# A nanobody against a bacterial ester cyclase

The binder covered a surface near the N-terminus of a bacterial ester cyclase: a helical face mixing small hydrophobic and polar side chains, bordered by acidic loop residues and a short second helix.

Target sequence: MPEADNQAILIHFIEQIWNQGNFDDVESVVAPRYTIHRDPGDPWEGQTLDRETFKKRVLYSRTAFPDLRFIIEEVVAAAGKVAIGWYFTGTHRGDLPGVPASGQKINMPGLTIYYFNQGQISGHWQVIDRLGFLAQVGLLGNL

Starting nanobody (VHH): EVQLVESGGGVVQPGGSLRLSCVASRIDYILRIIAWYRQTPGNQRDWLATILRSGRTFYADSVKGRFTVSRDNAKNTVYLQMNSLRPEDTALYYCRDYYGGYWGQGTLVTVSS

Modelled complex:
């Protein structure tokens, strides 16, 4: 029961907070402390965020990709975690660290393990296709 | 192949109440994560509420305290109770199954004197 509920909470979280940018229920879905355990290249990697900083992180991504959409392709829920394999789409309209806005349409997969604490999302461990992203925005030759 | 079917829409005076229902067209399809949305012409669909299989609920700020989402798992049905209705609640109301990605065709709610 807890694993199925955590999976449903995560699906709702991805759709409303990330895909729609709707923060109305952040306090219900996101834990007061949210730890980014691993996320190479993320400005907040290794930090524990409060809910306000969590919202700022989402807005940072949505400013870079105002039309972003995460599509969940695979889901595994176990041991207080929900792992998702996802596919991202978005148009790169805002600056990212070392990557000026390119105007390119970006398509990339990624894998995120979300941690749960008492029915709220308390952190993640994430890897994305950064090489594919850099190739799409024309910066692969700078590596 | 699976269609969600909304019902219960109609015309009501301001301050009135309506109860919407959401069912699946196939008796063997279990509703899992159901969200209610509404749409006015020329606008995007606005999220209102979500209910999980467990009964846990989430609400948009715009409807907290006026709308209640509920479910009867034995009947495989999700409800939206709408109270204290206002003219700005006039819209086409949809249910969506996040798990399967299915939408309904919508049921019209008109709040007018």
């Amino acid at each position: 029961m807890p694993e199925a509920d955590n999976q449903a909470i995560l699906i709702h979280f991805i759709e409303q907070i990330w895909n729609q940018g709707n923060f109305d229920d952040v306090e219900s879905v996101v834990a007061p402390r949210y730890t980014i355990h691993r996320d190479p290249g993320d400005p907040w990697e290794g930090q524990t965020l409060d809910r306000e900083t969590f919202k700022k992180r989402v807005l940072y991504s949505r400013t870079a990709f105002p039309d972003l959409r995460f599509i969940i392709e695979e889901v595994v829920a176990a041991a207080g975690k929900v792992a998702i394999g996802w596919y991202f789409t978005g148009t790169h309209r805002g600056d990212l660290p070392g990557v000026p806005a390119s105007g390119q349409k970006i398509n990339m997969p990624g894998l995120t393990i979300y941690y749960f604490n008492q029915g709220q999302i308390s952190g993640h461990w994430q890897v994305i296709d950064r090489l594919g992203f850099l190739a799409q925005v024309g910066l692969l030759g700078n590596l | 192949e699976v269609q969600l079917v909304e019902s219960g829409g109609g015309v009501v005076q301001p301050g009135g109440s309506l109860r919407l229902s959401c069912v699946a067209s196939r008796i063997d399809y279990i509703l899992r994560i159901i969200a209610w949305y509404r749409q006015t012409p020329g606008n995007q669909r606005d999220w209102l509420a979500t209910i999980l299989r467990s009964g846990r609920t989430f609400y948009a700020d715009s409807v907290k305290g006026r709308f209640t989402v509920s479910r009867d798992n034995a009947k495989n049905t999700v409800y939206l109770q709408m109270n204290s209705l206002r003219p700005e609640d006039t819209a086409l109301y949809y249910c969506r199954d996040y798990y399967g990605g299915y939408w309904g065709q919508g049921t019209l709610v008109t709040v007018s004197s």

All structures and outcomes here were computed, and none was tested experimentally. Numbering runs sequentially along each chain, without an antibody scheme. Each trial mutated the baseline, meaning the best binder so far.

## CDR2 beside the short helix

Carrying Phe58→Lys in trial 1, the binder was predicted to bind far worse than the baseline. The ring had rested against target His12, Ser28 and Val29, and the variant could not be placed reliably. A flexible, charged chain probably replaced that broad nonpolar surface poorly.

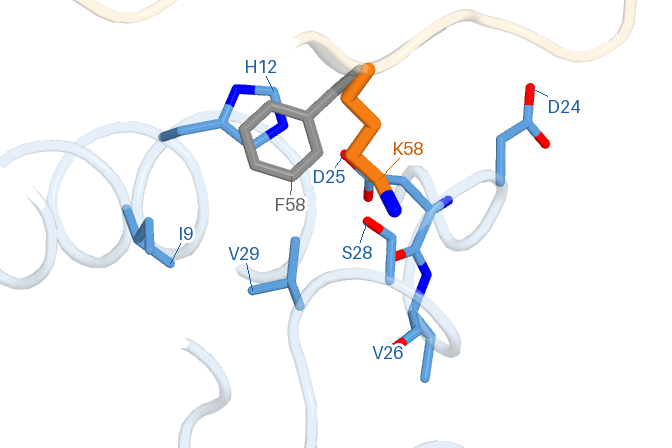
Phe58→Lys overlaid on the earlier pose near target His12, Ser28 and Val29, with the old side chain gray, the new one orange and target residues blue. In every panel, a dashed line is a polar contact in that particular model; the description keeps to bonds found in a majority of the models.

Trial 2 introduced Arg56→Thr, and predicted affinity fell sharply. Arginine had hydrogen-bonded to the target backbone at Ser28 and Gly119. No dependable pose emerged with threonine, which was probably too short to bridge them.

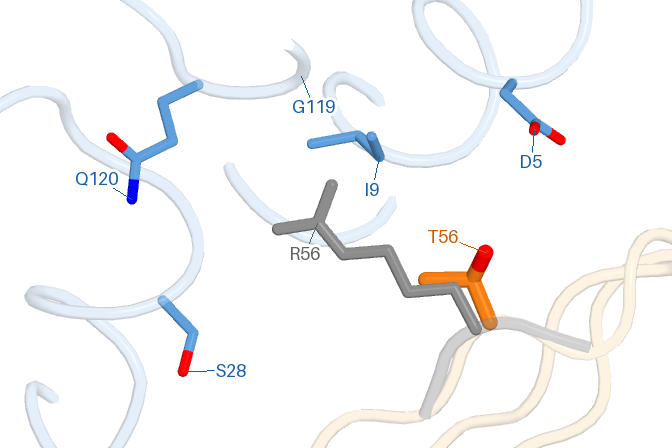
Arg56→Thr near target Ser28 and Gly119.

What Arg56→Asp did to modelled binding in trial 3 was reduce it greatly. Placement was again uncertain. Aspartate is also short, and cannot donate hydrogen bonds to backbone carbonyls as arginine can.

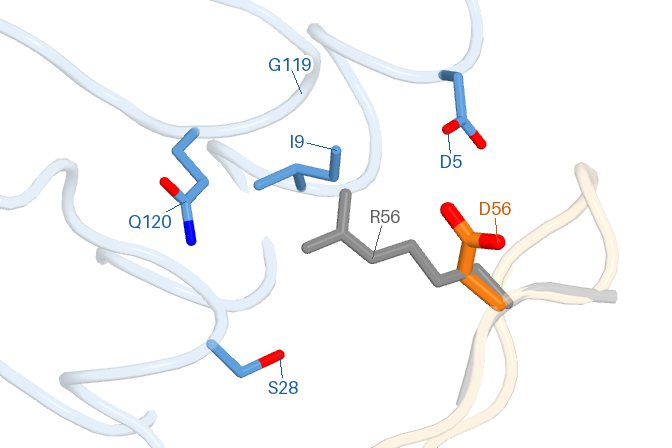
Arg56→Asp overlaid on the earlier pose near target Ser28 and Gly119.

## Polar and nonpolar contacts along the first helix

With Arg96→Tyr in CDR3, the trial 4 binder was severely impaired in predicted binding. Arginine had formed a salt bridge with target Glu15, which neutral tyrosine could not reproduce, and the binding geometry became unclear.

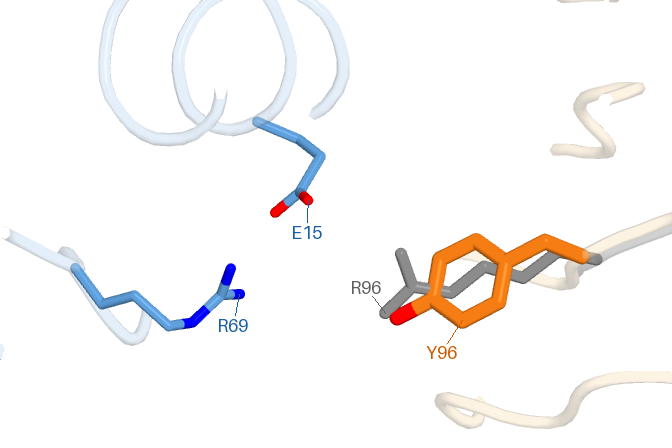
Arg96→Tyr near target Glu15 and Arg69.

Trial 5 made Ser54→His in CDR2, and computed affinity dropped steeply. Serine had hydrogen-bonded to target Asp5, whereas histidine leaned on target Met1 instead. The ring may have been too bulky to fit beside Asp5.

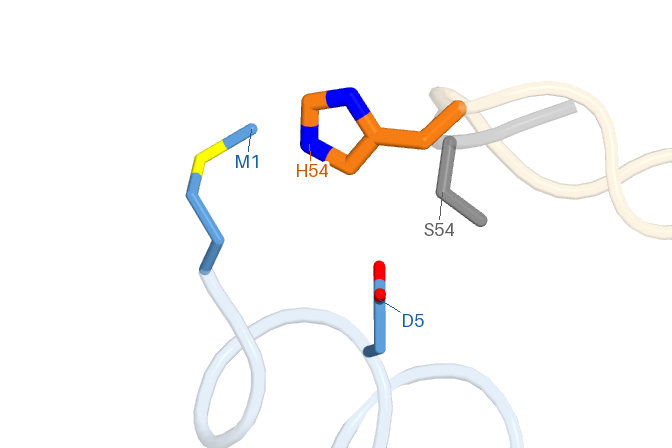
Ser54→His near target Met1 and Asp5.

The predicted effect of Leu52→Arg in trial 6 was a large loss of binding. This CDR2 leucine had lain against target Ala8, and the variant found no trustworthy pose. Burying a charge against that nonpolar spot was probably costly.

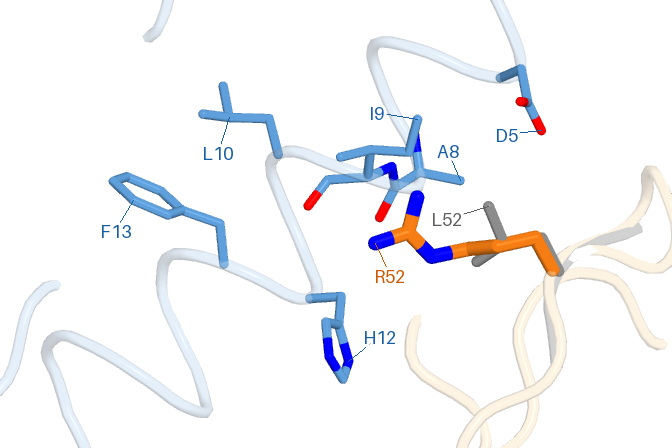
Leu52→Arg overlaid on the earlier pose near target Asp5, Ala8 and Ile9.

Carrying Ile33→Ala in CDR1, the trial 7 binder improved in predicted binding and became the baseline. Isoleucine had contacted target Ala8 and Ile11, while alanine only grazed Ala8. Binder Leu52 gained contact with target Asp5 and Ile9, and binder Phe58 with Ile9. Hydrogen bonds from binder Tyr37 to target Gln16 and binder Thr50 to target His12 disappeared. Removing bulk seemingly let the helix settle differently against CDR2, outweighing those losses.

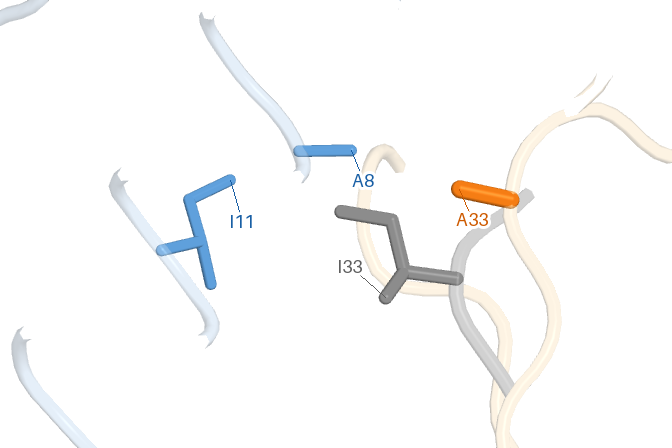
Ile33→Ala near target Ala8 and Ile11.

## CDR2 across the helical face

Trial 8 introduced Phe58→Asp, and modelled affinity plunged. The ring had by then been covering target Ile9, Ser28 and Val29, and the variant's position was unresolved. Aspartate offered little nonpolar surface and may have been repelled by nearby target Asp25.

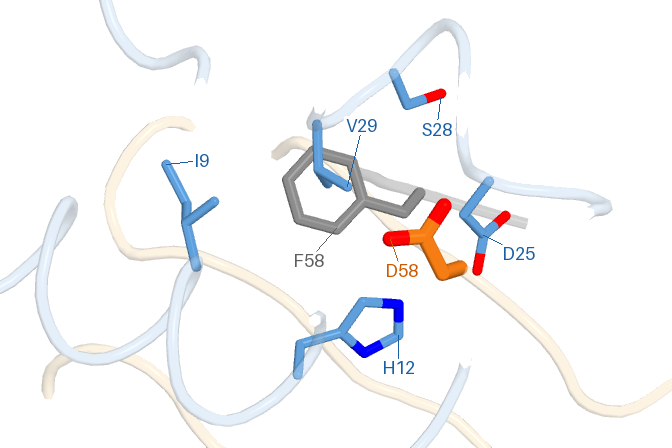
Phe58→Asp near target Ile9, Asp25, Ser28 and Val29.

In trial 9, Thr50→Phe did essentially nothing to predicted binding and was not kept. Threonine had only brushed target His12, whereas phenylalanine met both Ala8 and His12. Binder Arg53 and Tyr99 gained hydrogen bonds to target Asp5, but binder Phe58 lost target Ile9. The changes may have offset each other.

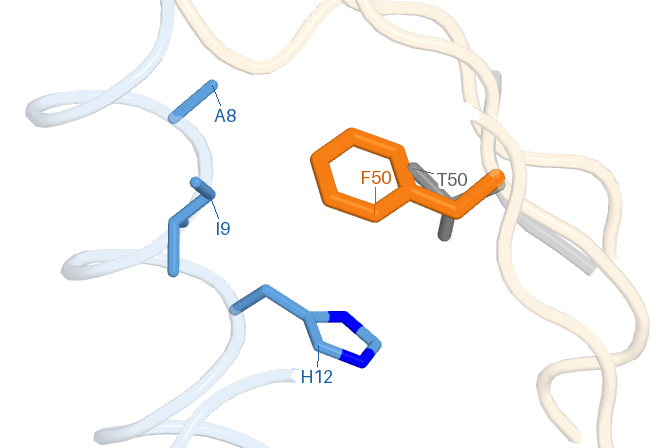
Thr50→Phe near target Ala8, Ile9 and His12.

With Arg53→Gln, the trial 10 binder was predicted to bind better, and it became the baseline. Arginine had scarcely reached target Asp5. Now the backbones of binder Gln53 and Ser54 both hydrogen-bonded to it, although binder Phe58 lost target Ile9. The benefit plausibly came from how the loop sat, more than from glutamine's amide.

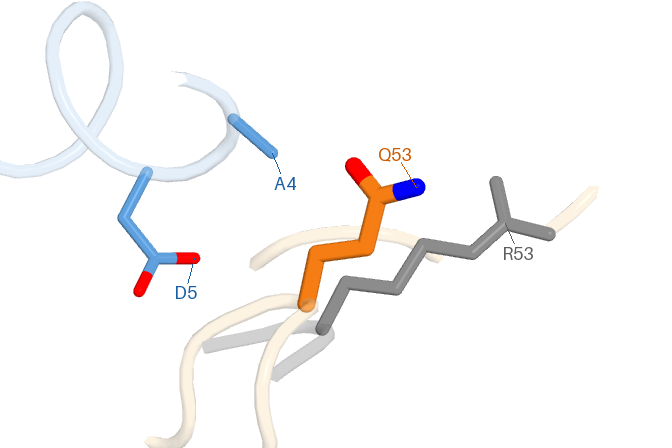
Arg53→Gln near target Ala4 and Asp5.

## CDR3 and CDR2 around target Ala8

Trial 11 made Tyr98→His in CDR3, and predicted affinity fell a long way. Tyrosine had lain along target Ala8, Ile11 and His12, also hydrogen-bonding to His12. Histidine kept Ala8 and Ile11, lost His12 and made a backbone hydrogen bond to target Gln7. Despite new contacts elsewhere, binder Phe58 left target Ser28 and binder Asp61 left target Asp24, suggesting that the polar ring had shifted the whole pose.

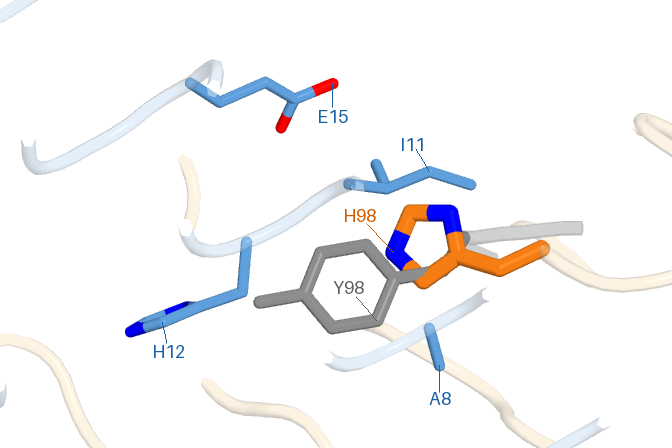
Tyr98→His near target Ala8, Ile11 and His12.

In trial 12, Leu52→Lys greatly reduced computed binding. Leucine had been nestled against target Asp5 and Ile9, and the lysine variant could not be positioned with any certainty. As with arginine, the nearby acid apparently did not compensate for lost hydrophobic packing.

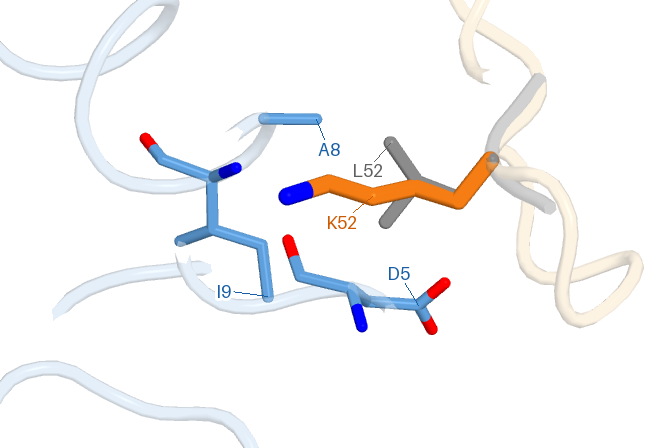
Leu52→Lys overlaid on the earlier pose near target Asp5, Ala8 and Ile9.

Carrying Tyr99→Leu in CDR3, the trial 13 binder improved in modelled binding and became the baseline. Tyrosine had contacted target Gln7 and Ala8 and hydrogen-bonded to the backbone of Ala4. Leucine gave up that bond but fitted against all three residues. A compact nonpolar group seemed to suit this alanine-lined patch.

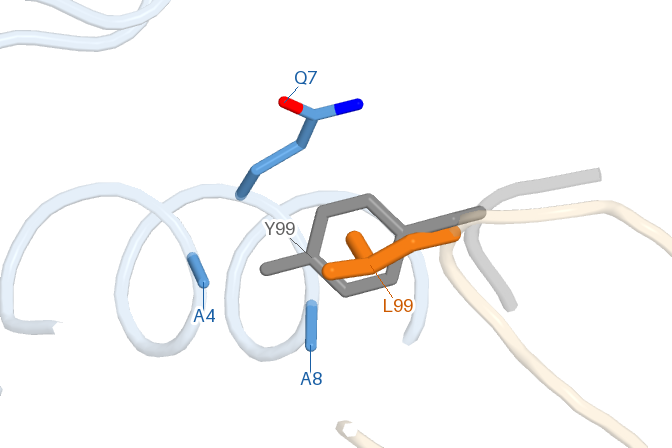
Tyr99→Leu near target Ala4, Gln7 and Ala8.

Trial 14 introduced Ser54→Asn, and predicted affinity held steady, so serine stayed. Asparagine kept the backbone hydrogen bond to target Asp5 but lost the side-chain one. That bond was apparently dispensable in this baseline, making bulk a likelier explanation for the earlier histidine result.

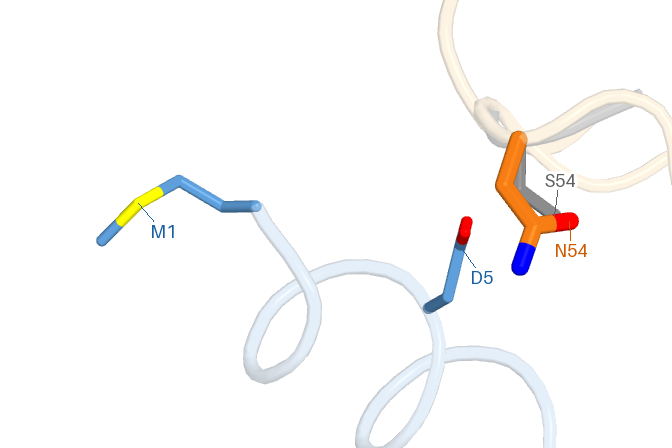
Ser54→Asn near target Met1 and Asp5.

What Leu99→Gly did to expected binding in trial 15 was weaken it. Leucine's contacts with target Ala4, Gln7 and Ala8 shrank to a faint touch on Gln7. Binder Phe58 gained target Ile9 but lost His12 and Asp25, and binder Tyr98 no longer rested on target His12. Glycine probably left the patch uncovered and loosened the loop.

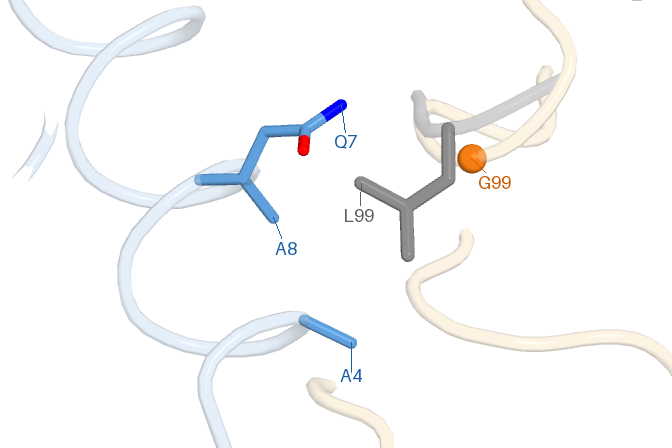
Leu99→Gly near target Ala4, Gln7 and Ala8.

## Binder side chains flanking target His12

With Tyr98→Ile, the trial 16 binder was essentially unchanged in predicted binding, and tyrosine was retained. Isoleucine kept target Ala8 and Ile11 while losing the packing and hydrogen bond at His12. Histidine had lost those too, so nonpolar coverage of Ala8 and Ile11 seemed to matter more than reaching His12.

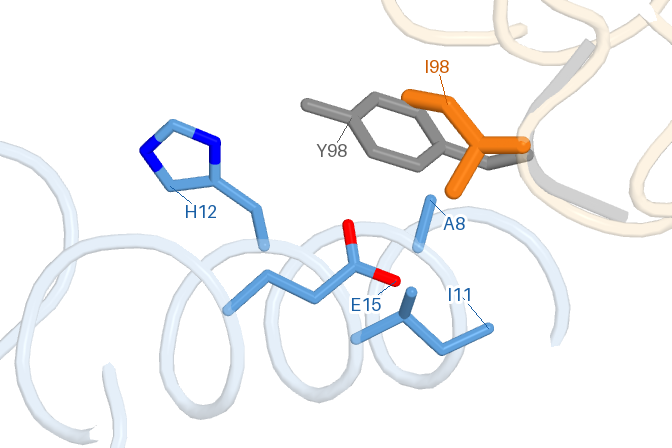
Tyr98→Ile near target Ala8, Ile11 and His12.

Trial 17 made Phe58→Val, and computed affinity fell heavily. Phenylalanine had spanned target His12, Asp25, Ser28 and Val29, whereas valine only skimmed the last three. Hydrophobicity alone appeared insufficient without the ring's size and reach.

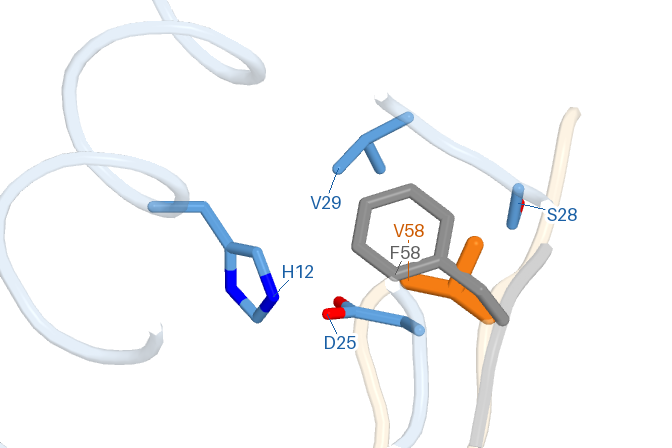
Phe58→Val near target His12, Asp25, Ser28 and Val29.

## What the target wants from a binder

The best design came from trial 13 and combined Ile33→Ala, Arg53→Gln and Tyr99→Leu. It was predicted to bind far better than the starting nanobody, with a confidently modelled interface.

Final sequence: EVQLVESGGGVVQPGGSLRLSCVASRIDYILRAIAWYRQTPGNQRDWLATILQSGRTFYADSVKGRFTVSRDNAKNTVYLQMNSLRPEDTALYYCRDYLGGYWGQGTLVTVSS

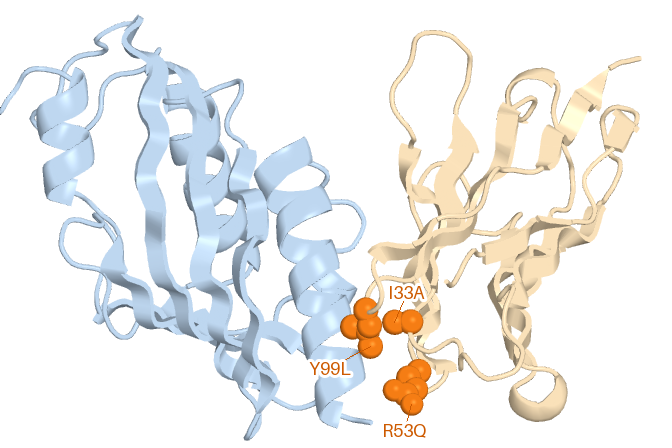
The final complex, with the target pale blue, the binder pale orange and side chains that differ from the start as orange spheres.

The predictions favored nonpolar coverage of the first helix: binder Leu52 against target Asp5 and Ile9, Leu99 against target Ala4, Gln7 and Ala8, and tyrosine or isoleucine at binder position 98 over target Ala8 and Ile11. Binder Phe58 extended that coverage to target Ser28 and Val29, and none of its replacements was tolerated.

Around this core, they favored binder Arg56 reaching the target backbone at Ser28 and Gly119, and binder Arg96 paired with target Glu15. Binder Gln53, followed by serine or asparagine at 54, let the CDR2 backbone engage target Asp5. Alanine was preferred over isoleucine at binder position 33, while position 50 accepted threonine or phenylalanine.

In the binder, the predictions argued against positive charge at 52, charged or small side chains at 58, short ones at 56, tyrosine at 96, histidine at 54 or 98, and glycine at 99.